Client: The target is a TraR/DksA family transcriptional regulator from a Verrucomicrobiae bacterium.

Target sequence: MTADTLQAYKQRLEAQLGEIRRAVSEHDQGLRDSHSTTVDFTGPDRASELEGLEVENRVLDSEENLIAKIEHALGRIDSGAYGLCEGCGEPIPEARLDAKPSVSLCVDCQSEKEAAEG

Starting minibinder: SIERAFRLNERGSEEGLFEIYKEILELAKDFDEEEIVQLRAVFRALKAAERGEPGGYPRLRSALEPLRPAMEAGEAFERADERAHRRRHHR

Predicted starting complex, target first:
Amino acid sequence: MTADTLQAYKQRLEAQLGEIRRAVSEHDQGLRDSHSTTVDFTGPDRASELEGLEVENRVLDSEENLIAKIEHALGRIDSGAYGLCEGCGEPIPEARLDAKPSVSLCVDCQSEKEAAEG
Amino acid sequence: SIERAFRLNERGSEEGLFEIYKEILELAKDFDEEEIVQLRAVFRALKAAERGEPGGYPRLRSALEPLRPAMEAGEAFERADERAHRRRHHR
Repeated sequence: MTADTLQAYKQRLEAQLGEIRRAVSEHDQGLRDSHSTTVDFTGPDRASELEGLEVENRVLDSEENLIAKIEHALGRIDSGAYGLCEGCGEPIPEARLDAKPSVSLCVDCQSEKEAAEG
Repeated sequence: SIERAFRLNERGSEEGLFEIYKEILELAKDFDEEEIVQLRAVFRALKAAERGEPGGYPRLRSALEPLRPAMEAGEAFERADERAHRRRHHR
């Protein structure tokens, strides 16, 4: 992988990290300021409100996980290991990295990890 | 569908906003991690529109645009599954 390509992935990862961190900070501020839960459509459907709270929790969990993945990927760029699958050592296809620069596993190893965690 | 929910929201009604919200919740079941984090902007826009803030509806459309491929893929998959079930019924 060329130095120019690595720099491009690094810049994308840093931009993505900053955007997510800003969004998380704005969410925390909103919780403190408004006292409101999610979107308040309480009149017609309470079950939909509870489902919305579950989805918002998924957003928080996914942001935390994605931050960790981005920081890990940035560390691998610095160490020279970026682009190699941590499960099998094979190069991660460029198409996969182009779509999701934060991945550290090829599709096969990712599938094995997800199956084990079940 | 999400497209029908937007047509309802063209009048700026609370019912149209609620339908969009419900469609998003259903489609989000199949979103991946990067798609899920995009929902923060969507929920902010929904709250702004529900409060009657100026520009809430255009902001909602803009927030959903990055998710359009994922939403269309989810709807297409559901339609294919419905057709398979109908072929098994003898009606």

Consultant: Every structure and binding outcome here comes from computation rather than measurement.

Client: What do the binder mutations E14Q, Y21Q and D32L do to binding?

Consultant: They greatly weaken predicted binding, so the starting design remains our reference. In the binder's second helix, Glu14 and Tyr21 rest against target Phe41, with Tyr21 also covering target Val39, while Asp32 in the following loop forms a salt bridge with target Lys100. The variant cannot be placed reliably. Losing an aromatic ring and a charge pair could both hurt, but their effects can't be separated.

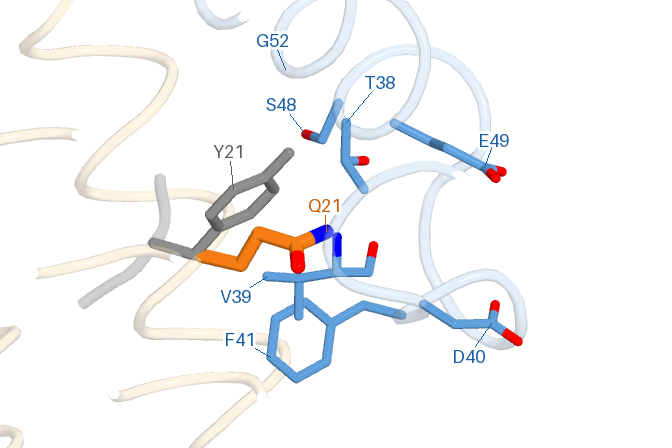
Y21Q overlaid on the reference pose near target Val39 and Phe41, with the old side chain gray, the new one orange and target residues blue. Only one of the repeated predictions is pictured each time, with dashes for its possible hydrogen bonds; the text follows the consensus of the predictions, so the two can differ.

Client: How should the design with F18E, I36T, R40H and F43I rank against the reference?

Consultant: Far below it in predicted binding. Binder Phe18 normally meets target Phe41, Asp45 and Ser48. In the binder's third helix, Ile36 and Phe43 cover target Val59 and Val55 respectively, and Arg40 makes a hydrogen bond to target His27 and a salt bridge to target Glu63. No dependable pose emerges, but the design gives up hydrophobic surface, and histidine lacks arginine's reach and steady charge.

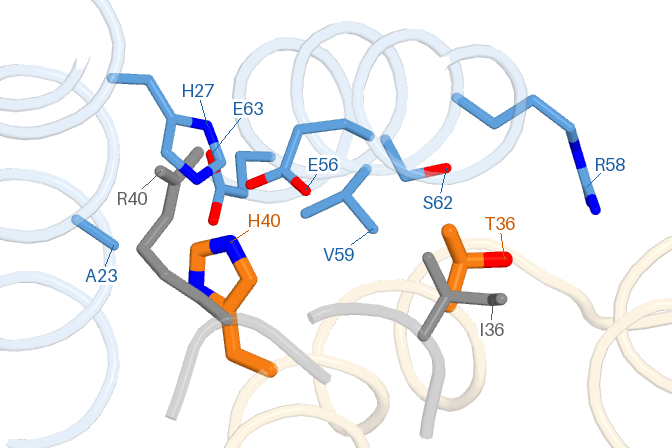
R40H and I36T, with target His27, Arg58, Val59 and Glu63.

Client: What's the binding verdict on L25I, F31Y and L46A?

Consultant: Unfavorable, with much weaker binding expected. Binder Leu25 lies over Glu51, Gly52 and Val55 of a target helix, whereas binder Phe31 and Leu46 only graze the target. Glycine leaves room for a neighboring side chain, and isoleucine, branching nearer the backbone, may fill it less well. With three mutations and an uncertain pose, that remains a guess.

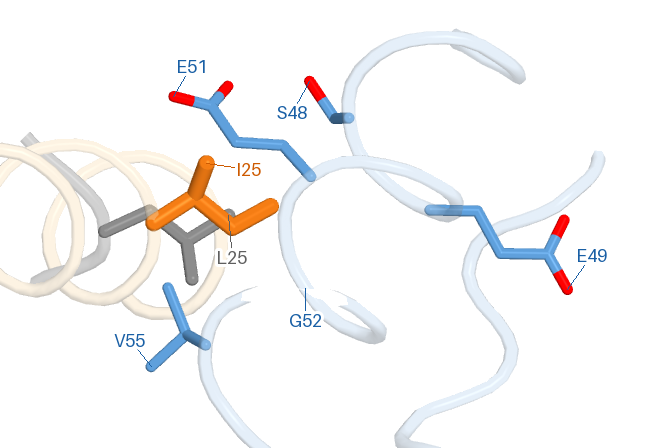
L25I overlaid on the reference pose, with target Glu51, Gly52 and Val55.

Client: Would L39R, R40E, F43L and K47I disrupt binding?

Consultant: Yes, severely, according to the prediction. All four sit in the binder's third helix. R40E puts a negative charge where arginine pairs with target Glu63, and L39R brings a charge near target Val55 and Val59. Binder Phe43 loses its ring beside target Val55, and binder Lys47 is replaced beside target Val39. Charge mismatch is a plausible cause, though the new contacts are unresolved.

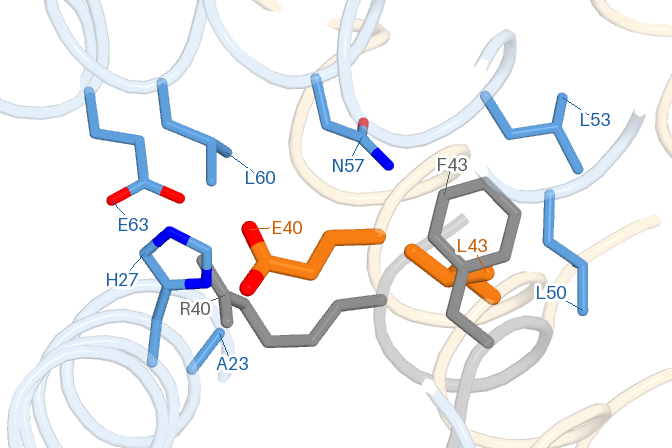
R40E and F43L, with target Ala23, His27, Leu60 and Glu63.

Client: What does E33L alone do to binding?

Consultant: It sharply weakens modelled binding. Binder Glu33, at the start of the third helix, lies against target Ser62 and forms a salt bridge with target Lys69. Leucine can neither pair with that charge nor accept a side-chain hydrogen bond, and the design has no convincing placement. As this is a single mutation, the loss belongs to position 33.

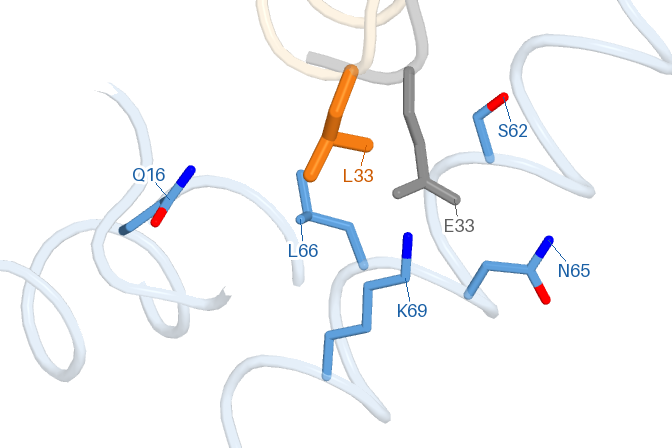
E33L overlaid on the reference pose, with target Ser62, Asn65 and Lys69.

Client: Where does E33N rank against the reference?

Consultant: Below it in predicted binding, though the drop is smaller than with leucine. The pose is again uncertain. Asparagine is polar, which may suit the surroundings of target Ser62 better, but it is shorter than glutamate and uncharged, so it cannot replace the salt bridge to target Lys69.

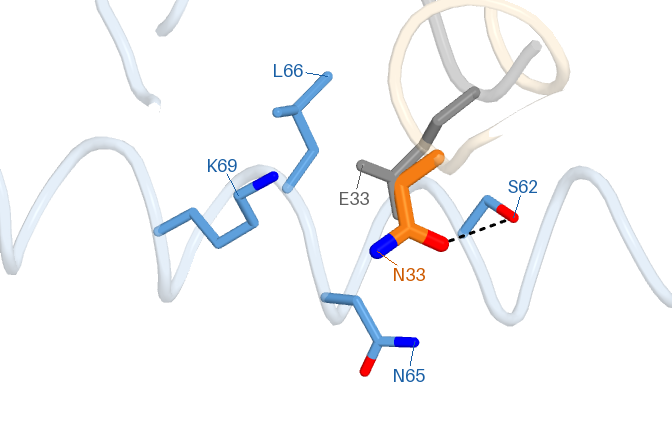
E33N, with target Ser62, Asn65, Leu66 and Lys69.

Client: What's the verdict on K29I, F43L and L46R?

Consultant: Strongly unfavorable for computed binding. Binder Lys29 gives up its salt bridge to target Glu51, binder Phe43 no longer offers a ring to target Val55 and Glu56, and L46R introduces a charge near the hydrophobic target Val39. Any of these could contribute, and there is no trustworthy pose to distinguish them.

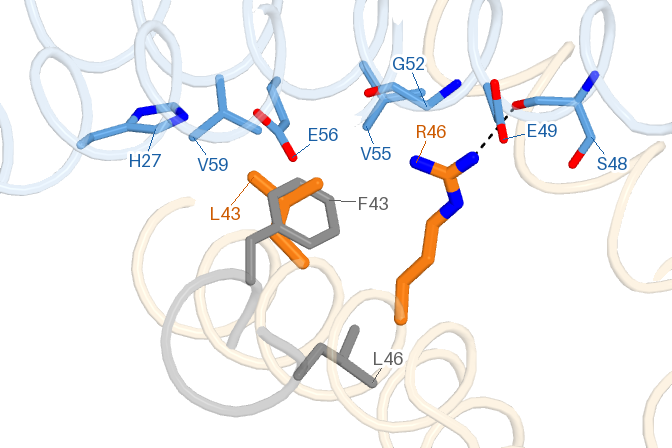
F43L and L46R, with target Gly52, Val55 and Glu56.

Client: Would L17Y, D32I, E33K and V37R disrupt binding?

Consultant: Yes, a large loss is predicted. In the reference, binder Asp32 and Glu33 pair with target Lys100 and Lys69, binder Val37 fits against target Ser62, Glu63 and Leu66, and binder Leu17 touches target Phe41. The variant's arrangement is unclear, but removing two acids and adding two positive charges probably suits this lysine-bearing region poorly.

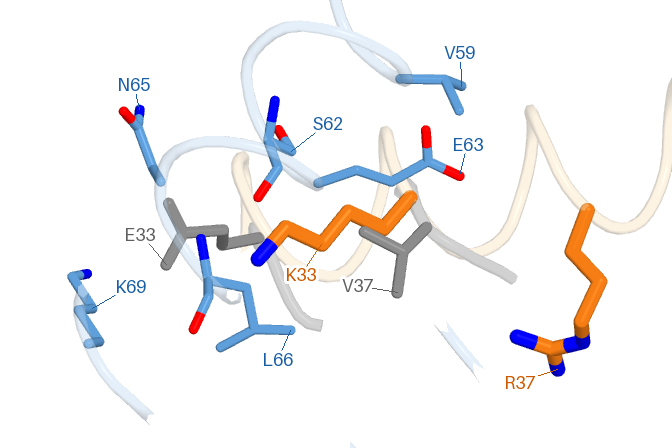
E33K and V37R overlaid on the reference pose, with target Ser62, Glu63, Leu66 and Lys69.

Client: What does E26R do to binding?

Consultant: It strengthens predicted binding, and this design becomes the reference. Binder position 26 is in the second helix, and neither glutamate nor arginine there keeps a consistent contact with the target. The contacts don't explain the gain, although a more positive binder might complement the target's many acidic residues.

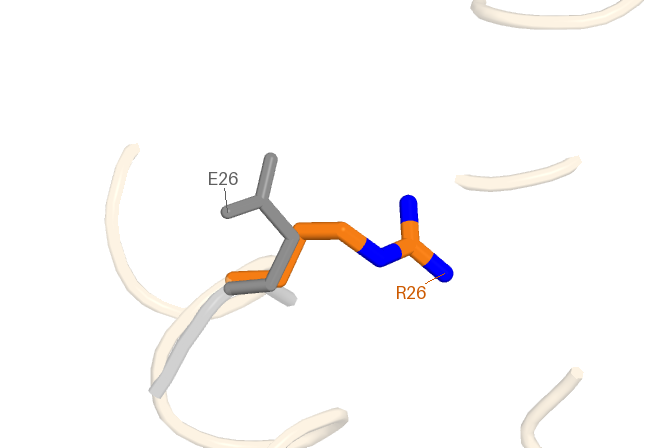
E26R on the binder, with no target residue close enough to draw.

Client: How should Y21I, K29Y, E33A and K47R together rank against this new reference?

Consultant: Far below it in expected binding. In this reference, binder Glu33 has a hydrogen bond to target Asn65 as well as its bridge to target Lys69, and alanine can make neither. Binder Tyr21 covers target Val39 and Phe41, binder Lys47 bonds to the backbone of target Ser36, and binder Lys29 just brushes target Arg58. No reliable pose results. The earlier single mutations make E33A a suspect, without clearing the others.

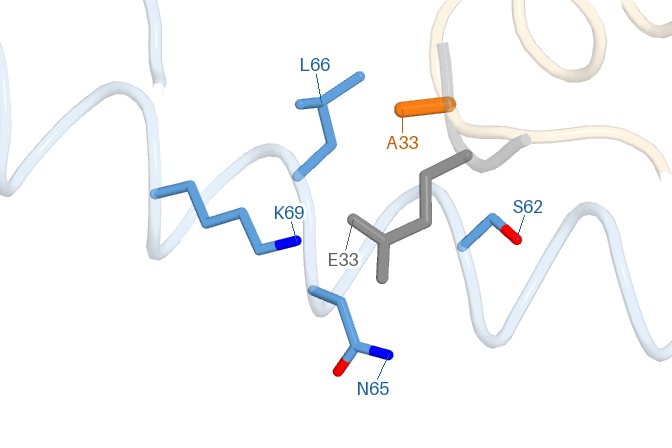
E33A overlaid on the reference pose, with target Ser62, Asn65 and Lys69.

Client: What's the binding verdict on K22L, E34D and K47R?

Consultant: Unfavorable, with far weaker modelled binding. Binder Glu34 lies against target Leu66 and Lys100 and hydrogen-bonds to target Ser102, which the shorter aspartate might not reach. K47R could alter the bond to target Ser36, while binder Lys22 has only a marginal contact to lose. The new geometry is too uncertain to assign a cause.

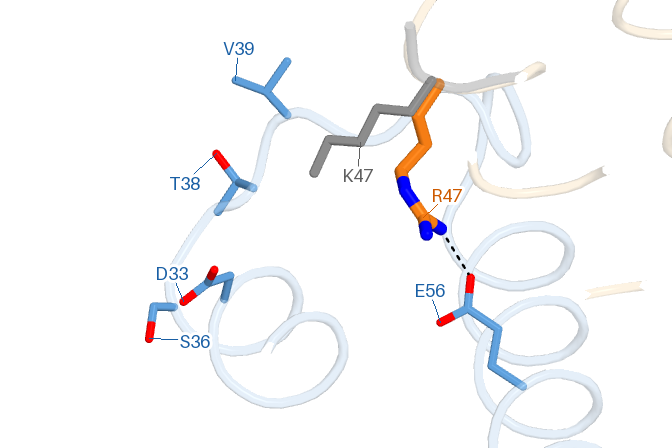
K47R, with target Asp33, Ser36 and Val39.

Client: Would F43M, R44L, K47P and E50S disrupt binding?

Consultant: Yes, binding is predicted to weaken. Binder Met43 touches target Glu56 in place of Val55, Pro47 loses the bond to target Ser36, and Ser50 loses the contact with target Phe41. Proline may also strain the binder's third helix. There are gains too: binder Leu44 settles against target Ala23, Glu26 and His27, where arginine hardly engages, and binder Arg59 pairs with target Glu26. The losses apparently outweigh them.

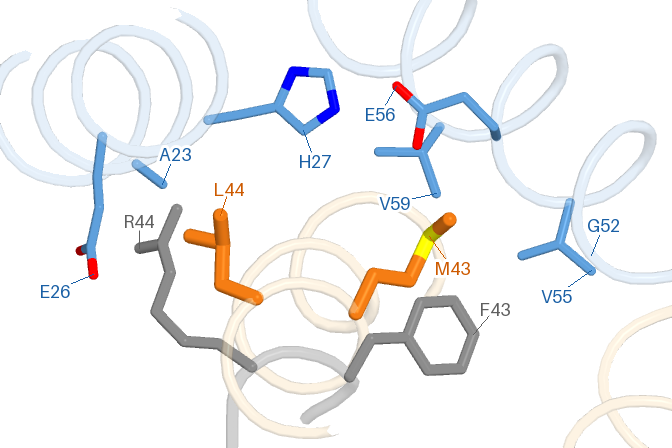
R44L and F43M, with target Ala23, Glu26, His27, Val55 and Glu56.

Client: What do L17E, F43H and R44A do to binding?

Consultant: They reduce computed binding heavily. Binder Phe43 covers target Val55, while binder Leu17 and Arg44 make only glancing contacts with target Phe41 and Glu26 respectively. The variant finds no clear position on the target. Putting polar histidine and charged glutamate beside hydrophobic target residues is a reasonable, unproven explanation.

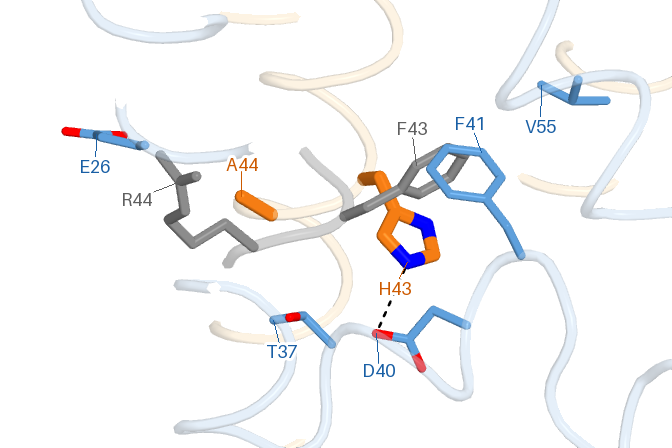
F43H and R44A, with target Glu26, Phe41 and Val55.

Client: How does the design with L17F, E33Q and I36T rank?

Consultant: Below the reference in predicted binding. Binder Gln33 still reaches target Lys69, but through a hydrogen bond instead of a salt bridge. Binder Thr36 keeps isoleucine's contacts with target Arg58, Val59 and Ser62 and adds a hydrogen bond to that arginine, while binder Phe17 makes no lasting contact. The result fits a preference for negative charge at position 33, though it doesn't isolate that effect.

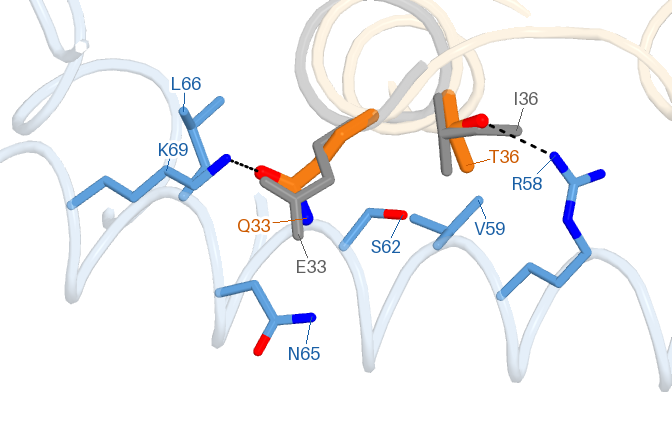
E33Q and I36T, with target Arg58, Val59, Ser62 and Lys69.

Client: What's the verdict on F18Y, F31Q and V37R?

Consultant: Very unfavorable for expected binding. Binder Phe18 rests on target Phe41, and the backbone of binder Phe31, in the loop, hydrogen-bonds to target Arg58. Binder Val37 occupies a spot against target Ser62, Glu63 and Leu66 where arginine may be too bulky. Both designs containing V37R fall far and lack a credible pose, but both carry other mutations.

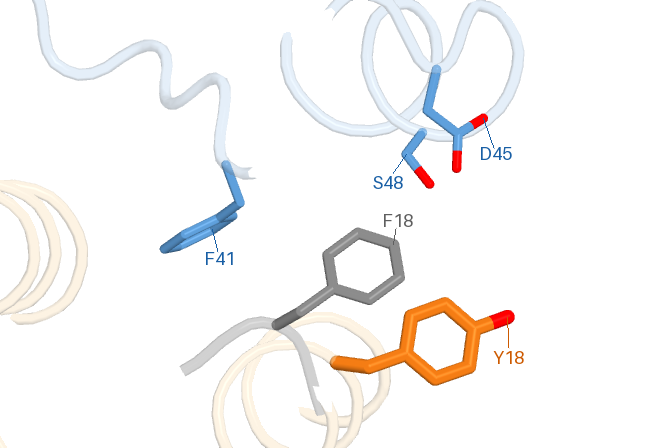
F18Y overlaid on the reference pose, with target Phe41, Asp45 and Ser48.

Client: Would A41P, L46I, K47R and F77Y disrupt binding?

Consultant: No, they enhance predicted binding, and all four join E26R in the reference. Binder Ile46 touches both target Val39 and Phe41, where leucine meets only the latter. Binder Arg47 lies against target Val39, giving up lysine's bond to target Ser36. Binder positions 41 and 77 have no stable target contact before or after.

Elsewhere, binder Lys22 gains target Ser48, binder Arg40 trades target Val59 for Val24, and binder Ile36 loses target Val59 and Ser62. Better coverage of the target loop may help, but the contacts are mixed and no mutation earns individual credit. K47R also appears in two designs predicted to bind much more weakly.

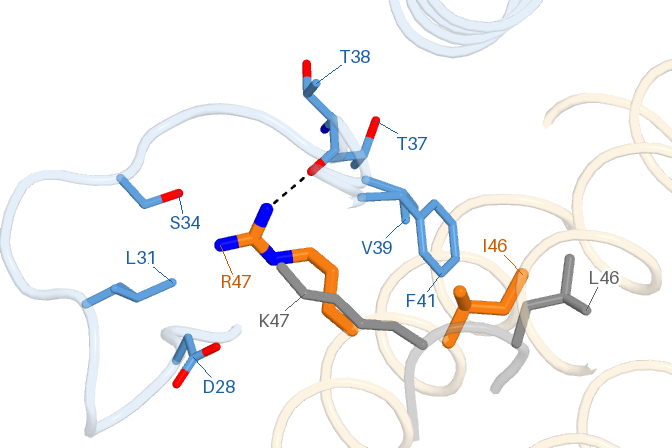
K47R and L46I, with target Thr38, Val39 and Phe41.

Client: What do I36L, R44L and E53D do to binding?

Consultant: They strengthen modelled binding, and all three are kept. Binder Leu36 reaches target Arg58, Val59 and Ser62, whereas the reference's isoleucine meets only the first. Binder Leu44 exchanges a salt bridge with target Glu26 for packing across target Ala23, Glu26 and His27. Binder position 53, in a loop, has no persistent contact either way.

Binder Ala28, Val37 and Leu39 also gain target Val55, Ile20 and Val59 respectively, while binder Lys22, Phe31 and Arg40 each lose a contact. Broader hydrophobic packing probably explains the gain. However, Leu44 makes the same contacts in the lower-ranked design containing K47P, so they don't guarantee an improvement.

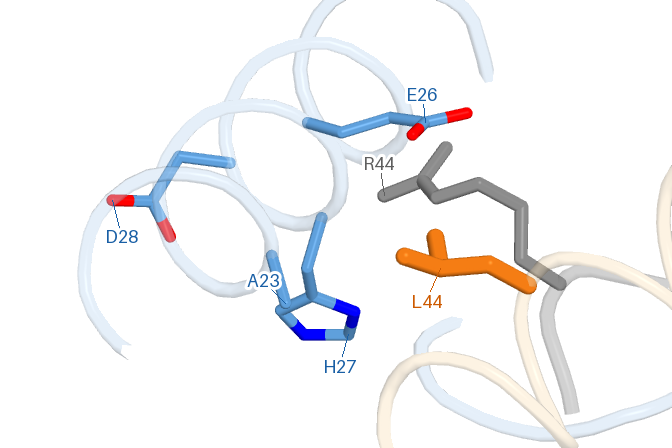
R44L, with target Ala23, Glu26 and His27.

Client: Which design is best overall?

Consultant: The one carrying E26R, I36L, A41P, R44L, L46I, K47R, E53D and F77Y. Its predicted binding is far better than the starting design's, and its interface is modelled with confidence.

Final sequence: SIERAFRLNERGSEEGLFEIYKEILRLAKDFDEEELVQLRPVFLAIRAAERGDPGGYPRLRSALEPLRPAMEAGEAYERADERAHRRRHHR

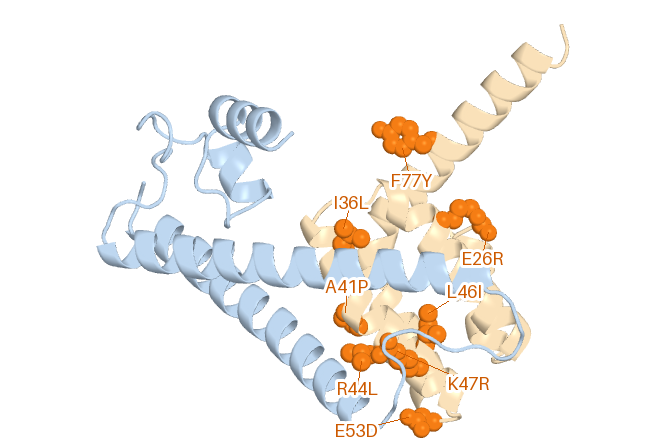
The final complex, with the target pale blue, the binder pale orange and side chains that differ from the start as orange spheres.

Client: What does this target want from a binder?

Consultant: The predictions favor two helices presenting a hydrophobic face with charged partners around it. Binder Leu17, Phe18, Tyr21 and Ile46 supply aromatic and aliphatic cover for the target loop bearing Val39 and Phe41. Binder Leu25, Leu36, Val37, Leu39 and Phe43 follow the target helix from Glu51 to Leu66, and binder Pro41 and Leu44 add nonpolar contact around target Ala23.

Among charged positions, the clearest preference is for glutamate at binder 33, facing target Lys69. The favored design also pairs binder Asp32 with target Lys100, binder Arg40 with target Glu56 and Glu63, and binder Arg59 with target Glu26. Arginine at binder 26 helps without a steady contact.

The predictions argue against neutralizing binder Glu33. Less directly, since those mutations come in groups, they discourage replacing binder Asp32 or Arg40, changing the aromatics at 18, 21 and 43, or putting arginine at the hydrophobic positions 37, 39 and 46.